Mutating a minibinder against a Streptococcus salivarius glycohydrolase toxin TNT-related protein

Target sequence: MSLKENDNSIIPTGFSDKDGNIVRESSFLDDEGNIDWDKFAPFGGFVCNDDGPVIKIIKITKYGSVDRYGKTPFGRYVCPVINNNYYSYEQRSLPYSFETVKHFIYNVHDNYDCPEEIKNAIFKKYNIENYEDLLECQEGTVAEAFNQCGGATQIKLKISVIDYVTLGIMELSNNENKYI

Starting binder: FDDDGDDDFSEEEEEELEEFQEAFEAIFEAMERVLKRIANNPDPEDELEELKELKKDYFKLYLEYIEAYKKFR

Predicted complex (target, then binder):
Amino acid sequence: MSLKENDNSIIPTGFSDKDGNIVRESSFLDDEGNIDWDKFAPFGGFVCNDDGPVIKIIKITKYGSVDRYGKTPFGRYVCPVINNNYYSYEQRSLPYSFETVKHFIYNVHDNYDCPEEIKNAIFKKYNIENYEDLLECQEGTVAEAFNQCGGATQIKLKISVIDYVTLGIMELSNNENKYI
Amino acid sequence: FDDDGDDDFSEEEEEELEEFQEAFEAIFEAMERVLKRIANNPDPEDELEELKELKKDYFKLYLEYIEAYKKFR
Repeated sequence: MSLKENDNSIIPTGFSDKDGNIVRESSFLDDEGNIDWDKFAPFGGFVCNDDGPVIKIIKITKYGSVDRYGKTPFGRYVCPVINNNYYSYEQRSLPYSFETVKHFIYNVHDNYDCPEEIKNAIFKKYNIENYEDLLECQEGTVAEAFNQCGGATQIKLKISVIDYVTLGIMELSNNENKYI
Repeated sequence: FDDDGDDDFSEEEEEELEEFQEAFEAIFEAMERVLKRIANNPDPEDELEELKELKKDYFKLYLEYIEAYKKFR
């Protein structure tokens, strides 16, 4: 089957940052060993014009599904999934070695599905006043960065994915049909 | 872009929060496995009850996480 997995029992595919993320090039790290996001992907990695990042405000419920690549299912940046199609990894301009990250897909719901105590805790955490504020996110195009082409649509979430999942607004989906 | 959003804490606090993140991931993986079994079972009463218990475990863990988060802030 896959001969690549047996060629060299352990092949380092990149360079480790301080948090154990594996990046494709050591030049992506600053002198402290952190990924240098400000240098390579300023303004959240969004395409910019003379006035700053080109972003529009949307409600995350605009999309039925979103995805991300990372070590964990958590974070604040996702891409929309449209008609079961994903942006390629290279369109996301991420610094990580592809084989070291996982693909997470979420269904988006326009309602809570959580205990009231949980909702109140999250509202306090982010100082959010109402449901509509919770749904407002920033949408733009991913710029070229980390020697990757960019071009995906990217959404910077109002709150982290874990918090949307806790509220029931996002739900980790069964993605076997999308990978097979 | 990727921003784990949790780098506002000290290294000591961040290590404790990483343990929560690992626990959350484990529960998500368990939920995913149960959801797959529900999808393949025309009468998934036991699986639905298991999912309810996992959700209760998740919310209990989340409240512990929020309490830890408050202590760091």

All structures and outcomes here are computed predictions, judged at the interface, rather than measurements.

Can you explain what F1N+F59K does to predicted binding? The binder's Phe1 lies against target Trp37, Ala41, Gly44, Gly45 and Tyr77, and its Phe59 against target Cys114, Pro115, Ile118 and Thr166.

Result: Predicted binding is about unchanged, so the starting design remains the running best. Both new residues give up packing but hydrogen-bond to the target's backbone, Asn1 at Gly44 and Lys59 at Asp113 and Thr166. These gains and losses may cancel.

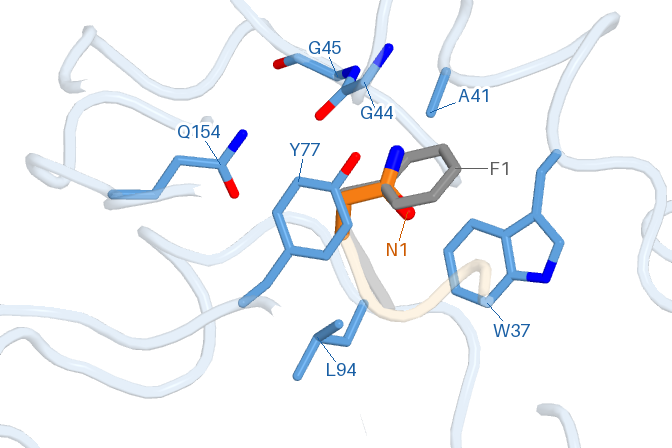
F1N near target Trp37, Gly44 and Tyr77, with the old side chain gray, the new one orange and target residues blue. Here and below, any dashes link polar atoms that lie close in one sampled model; the discussion ignores those that don't recur across predictions.

Does modelled binding get worse or better with K36T+Y62M? Binder Lys36 grazes target Asn174. Tyr62, in the binder's second helix, packs against target Ile118, Ile122 and Thr166 and hydrogen-bonds to Asp163.

Result: Worse, most likely, and the pair is dropped. No reliable pose emerges. Methionine lacks tyrosine's ring and hydroxyl, a plausible cost, though K36T could contribute.

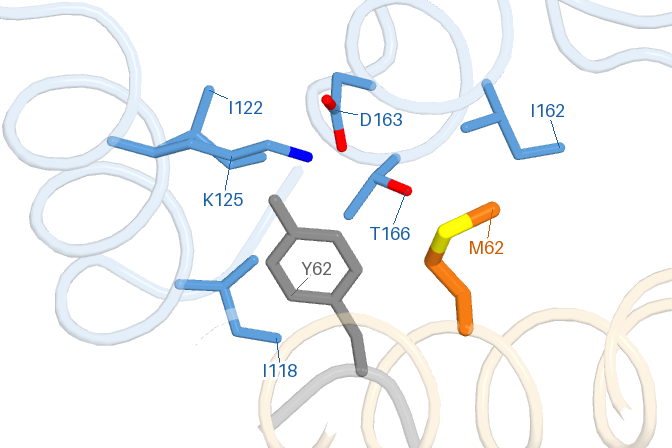
Y62M with target Ile118, Ile122, Asp163 and Thr166.

Good or bad for predicted binding: D3E+Y58V? Asp3, in the binder's opening loop, touches target Tyr77. Binder Tyr58 packs against and hydrogen-bonds to target Ile162 and Thr166.

Result: Good, by a large predicted margin, and this becomes the running best. Glu3 reaches target Trp37, despite the like charge of Asp38 nearby. Val58 keeps only Thr166, while binder Tyr62 gains target Ile162. The smaller valine may let the helix settle better, but neither mutation is tested alone.

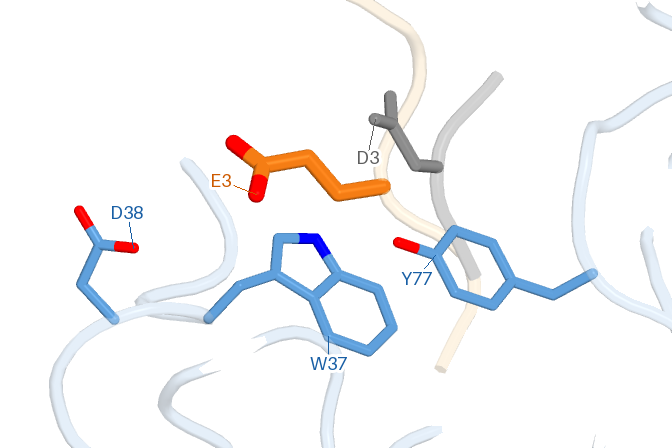
D3E with target Trp37, Asp38 and Tyr77.

What does D6L+F59Y do to computed binding? Asp6, in the binder's loop, has no consistent partner, and binder Phe59 covers target Cys114, Pro115, Ile118 and Thr166.

Result: It enhances predicted binding, and both mutations join the running best. Tyr59 keeps the same neighbors, while Leu6 finds target Phe74 and Ile162. Binder Asp4 also gains a salt bridge to target Arg68 and a hydrogen bond to Thr72. Added nonpolar packing may help, though the credit cannot be divided.

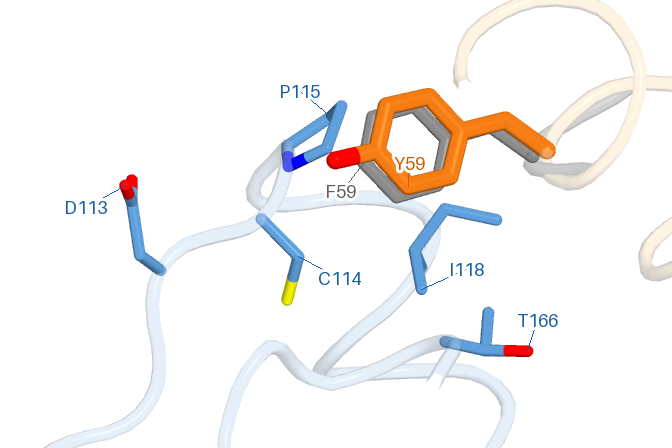
F59Y with target Cys114, Pro115, Ile118 and Thr166.

Can you tell whether D4S+E11P+Y62L makes predicted binding worse or better? Binder Asp4 holds target Arg68 and Thr72, and binder Glu11 only brushes target Lys18. Binder Tyr62 still lies against target Ile118, Ile122 and Thr166, bonded to Asp163.

Result: Much worse, most likely, so the running best stands. The binder cannot be placed with confidence. Serine removes a charge, proline can disturb a helix, and leucine cannot hydrogen-bond through its side chain; any of these could matter.

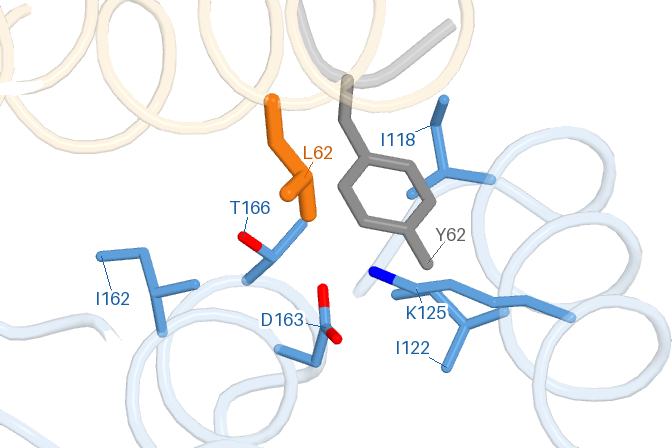
Y62L with target Ile118, Ile122, Asp163 and Thr166.

Is F24Y+E25L good or bad for modelled binding? In the binder's first helix, Phe24 rests on target Phe74 and Ile162, and Glu25 on target Thr72.

Result: Very bad in the model, and neither is kept. Tyr24 retains both partners, Leu25 touches target Pro73, and binder Asp4 loses its bonds to target Arg68 and Thr72. A hydroxyl may be unwelcome in this nonpolar patch, or branched leucine may fit poorly, but the contacts do not settle it.

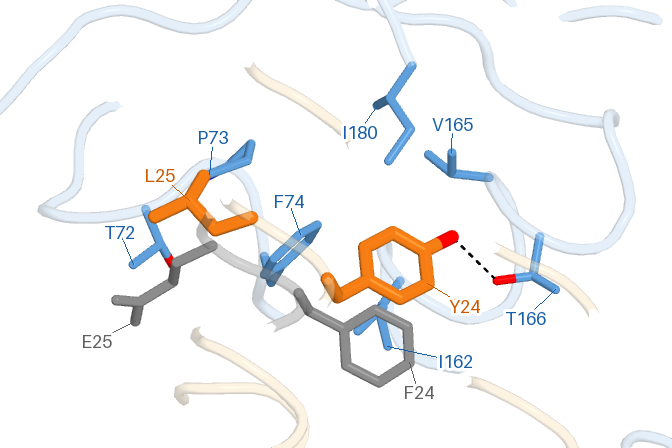
F24Y+E25L with target Thr72, Pro73, Phe74 and Ile162.

How does F1N+Y59L affect predicted binding? Binder Phe1 occupies the target's Trp37 and Tyr77 patch, and binder Tyr59 covers target Cys114, Pro115, Ile118 and Thr166.

Result: It greatly impairs predicted binding and is discarded. Asn1 bonds to target Gly44 as before, Leu59 loses target Cys114, and the pose shifts. Since F1N was tolerated alongside Lys59, suspicion falls on leucine, which offers neither a ring's breadth nor lysine's hydrogen bonds. The background also differs, however.

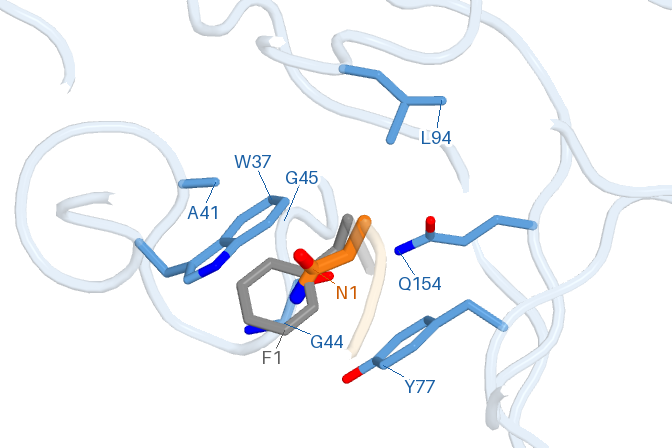
F1N with target Trp37, Gly44, Tyr77 and Gln154.

Worse or better for computed binding: E32K? Glu32, in the binder's first helix, forms a salt bridge with target Lys102 and touches Leu172.

Result: Far worse, most likely, and Glu32 stays. The binder shifts, leaving Lys32 in only faint contact with target Glu99. Placing a positive charge near target Lys102 probably turns attraction into repulsion.

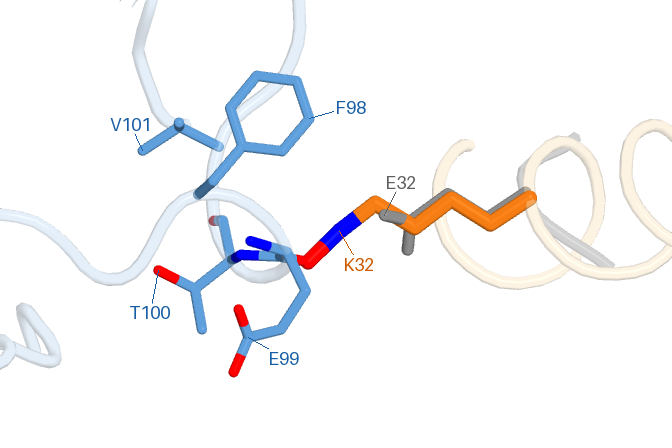
E32K near target Phe98, Glu99 and Thr100, with the old binder overlaid on the new pose.

Good or bad for predicted binding: D2I+K70L? Binder Asp2 packs against target Trp37 and Tyr96, hydrogen-bonds to Tyr96 and forms a salt bridge with Arg68. Binder Lys70 sits near the like charge of target Lys124.

Result: Bad, by prediction, so the running best is unchanged. Leu70 packs against target Lys124, but Ile2 finds no lasting partner. Losing the aspartate's polar anchoring probably outweighs any relief of repulsion.

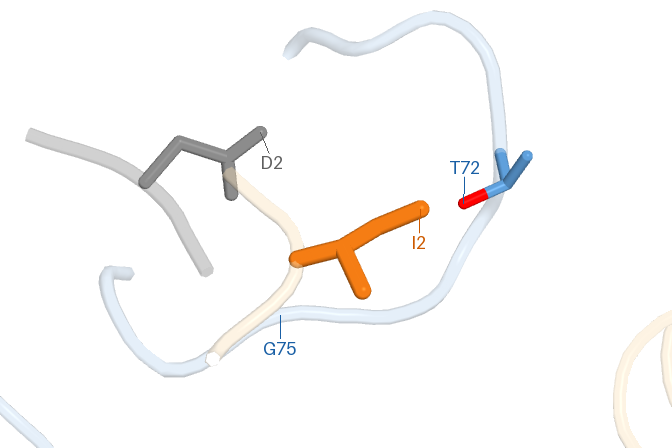
D2I near target Thr72 and Gly75, with the old binder overlaid on the new pose.

Can you explain what Y62H+Y69L does to modelled binding? Binder Tyr62 links the target's Ile118 and Ile122 patch with Asp163, and binder Tyr69 leans on target Lys125.

Result: It severely impairs predicted binding, yields no trustworthy pose and is set aside. Histidine is shorter and more polar than tyrosine, so it may neither cover the isoleucines nor reach the aspartate. The share owed to Y69L is unknown.

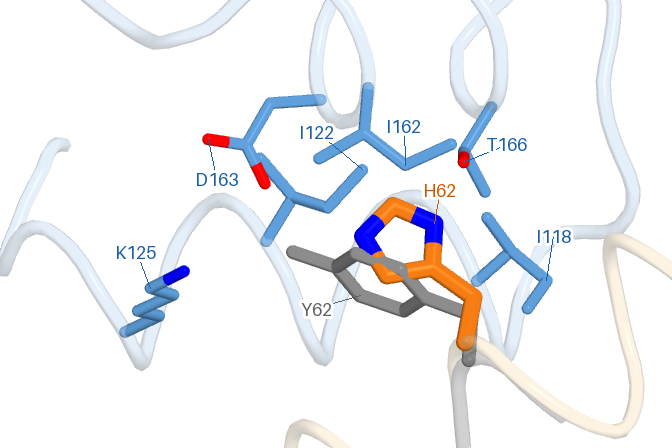
Y62H near target Ile118, Ile122 and Asp163, with the variant overlaid on the earlier pose.

Does predicted binding get worse or better with F28V+Y69D? Phe28, in the binder's first helix, nestles among target Pro73, Phe74, Ile162 and Val165. Binder Tyr69 touches target Lys125.

Result: Much worse, most likely, and both are dropped. The model finds no dependable pose. Valine probably underfills the nonpolar site, and any attraction between binder Asp69 and target Lys125 fails to rescue the design.

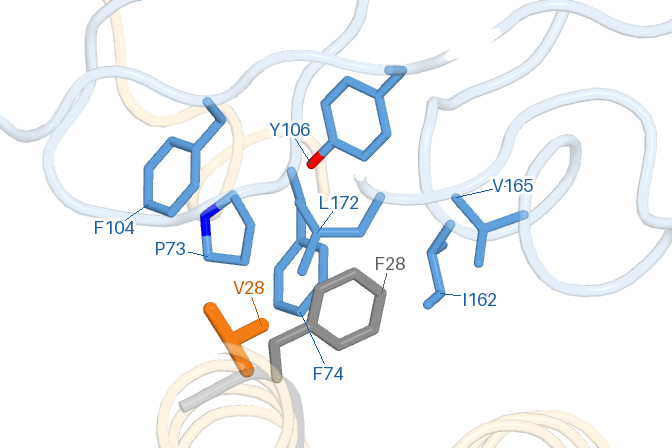
F28V near target Pro73, Phe74, Ile162 and Val165, with the variant overlaid on the earlier pose.

Is K55N+Y62S good or bad for computed binding? Binder Lys55 just reaches target Asp113, while binder Tyr62 contacts target Ile118, Ile122, Asp163 and Thr166.

Result: Very bad, as computed, and the running best holds. The binder docks differently, with Asn55 at target Lys102 and Tyr179, and Ser62 at target Pro73. Tiny serine probably cannot anchor the helix as tyrosine does, though K55N may play a part.

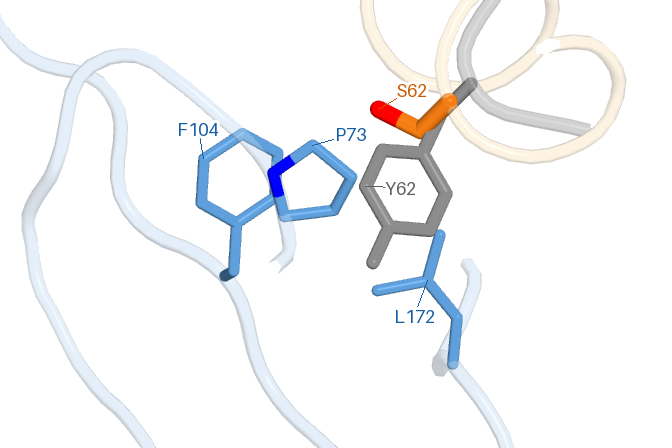
Y62S near target Pro73, Phe104 and Leu172, with the old binder overlaid on the new pose.

What does F28Q+L63F do to predicted binding? Binder Phe28 sits among target Pro73, Phe74, Ile162 and Val165, and binder Leu63 lies against target Glu117 and Ile118.

Result: It sharply impairs predicted binding and is not kept. The binder's placement becomes uncertain. Glutamine's polar amide probably suits the greasy site poorly, and the bulkier Phe63 could add crowding.

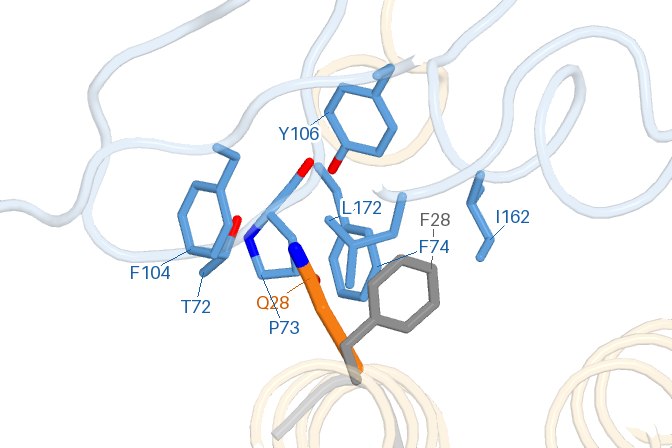
F28Q near target Pro73, Phe74 and Ile162, with the variant overlaid on the earlier pose.

Can you tell whether G5F makes modelled binding worse or better? Gly5, in the binder's loop, hydrogen-bonds through its backbone to target Thr72 and Gly75.

Result: Most likely neither, so glycine stays. Phe5 packs against target Phe74 and Ile162, but the backbone bonds disappear, as do binder Asp4's bonds to target Arg68 and Thr72. The new packing seems merely to offset the losses.

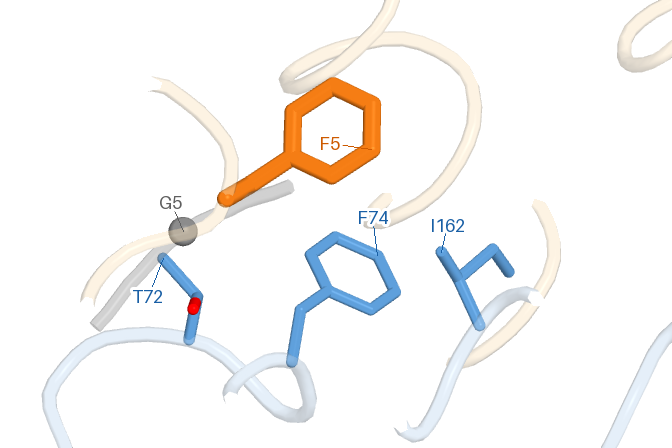
G5F with target Thr72, Phe74 and Ile162.

Good or bad for predicted binding: E25M? Binder Glu25 touches only target Thr72.

Result: Good, by prediction, and Met25 enters the running best. It spreads across target Lys71, Thr72, Pro73 and Phe104. A long, flexible, nonpolar chain apparently follows this surface well, perhaps better than the leucine tried with F24Y. Binder Asp4 again loses its bonds, so that loss alone is unlikely to explain the earlier setbacks.

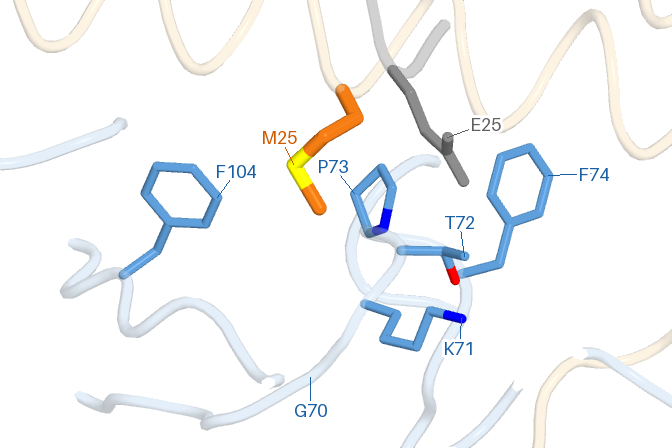
E25M with target Lys71, Thr72, Pro73 and Phe104.

How does F1N+E18L+Q21G affect computed binding? Binder Phe1 lies in the target's Trp37 and Tyr77 patch, binder Glu18 faces the like charge of target Asp19, and binder Gln21 touches target Thr72 and Phe74.

Result: It enhances predicted binding, and all three are carried forward. Asn1 hydrogen-bonds to the backbone of target Gly44, Leu18 packs against target Asp19, and Gly21 makes only light contact. Removing repulsion is a plausible benefit, but no mutation is isolated.

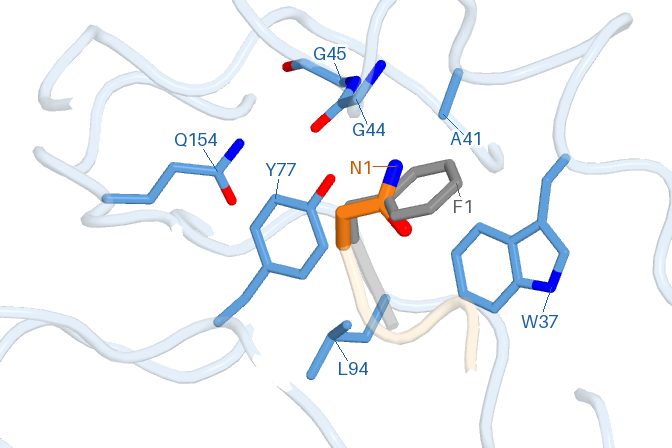
F1N with target Trp37, Gly44, Tyr77 and Gln154.

Does predicted binding get worse or better with E32Q+Y69W? Binder Glu32 now rests against target Phe104, and binder Tyr69 against target Lys125.

Result: Most likely neither, and the running best stays. Gln32 and Trp69 keep the same partners. This suggests that a neutral side chain is acceptable at binder position 32, although a positive one was not.

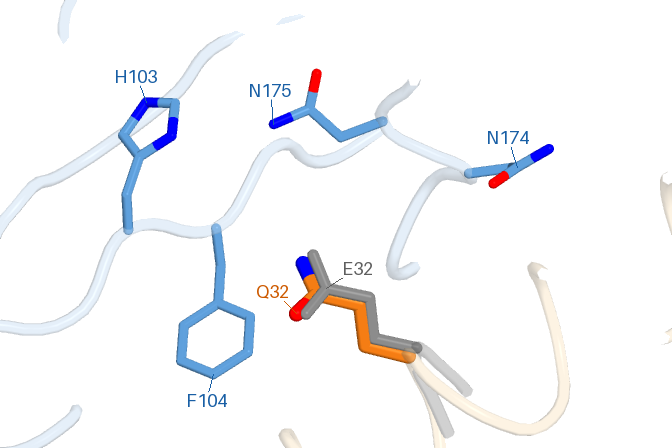
E32Q with target His103, Phe104 and Asn174.

The overall best design carries F1N+D3E+D6L+E18L+Q21G+E25M+Y58V+F59Y. It has a confidently modelled interface and is predicted to bind far better than the start.

Final binder: NDEDGLDDFSEEEEEELLEFGEAFMAIFEAMERVLKRIANNPDPEDELEELKELKKDVYKLYLEYIEAYKKFR

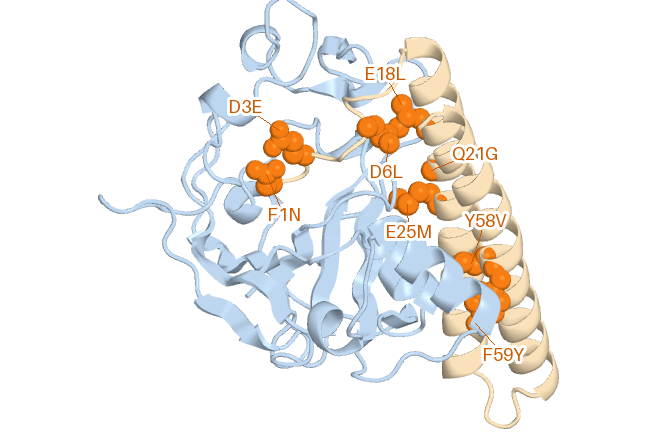
The final complex, with the target pale blue, the binder pale orange and side chains that differ from the start as orange spheres.

The predictions favor nonpolar coverage of the target's Pro73, Phe74, Phe104 and Ile162 by the binder's Phe24, Met25 and Phe28. On the second helix they favor Tyr62, whose ring meets the target's isoleucines while its hydroxyl reaches Asp163. Every design replacing binder Phe28 or Tyr62 fares worse, though always with other mutations present. Small Val58 and aromatic Tyr59 suit the surface around target Thr166.

At the edges, the predictions favor an acid at binder position 2 for target Arg68 and Tyr96, and an uncharged residue at position 18 beside target Asp19. Binder position 1 accepts phenylalanine or asparagine. They disfavor a positive charge at binder position 32 near target Lys102, smaller or more polar replacements for Phe28, and the loss of Tyr62's ring and hydroxyl.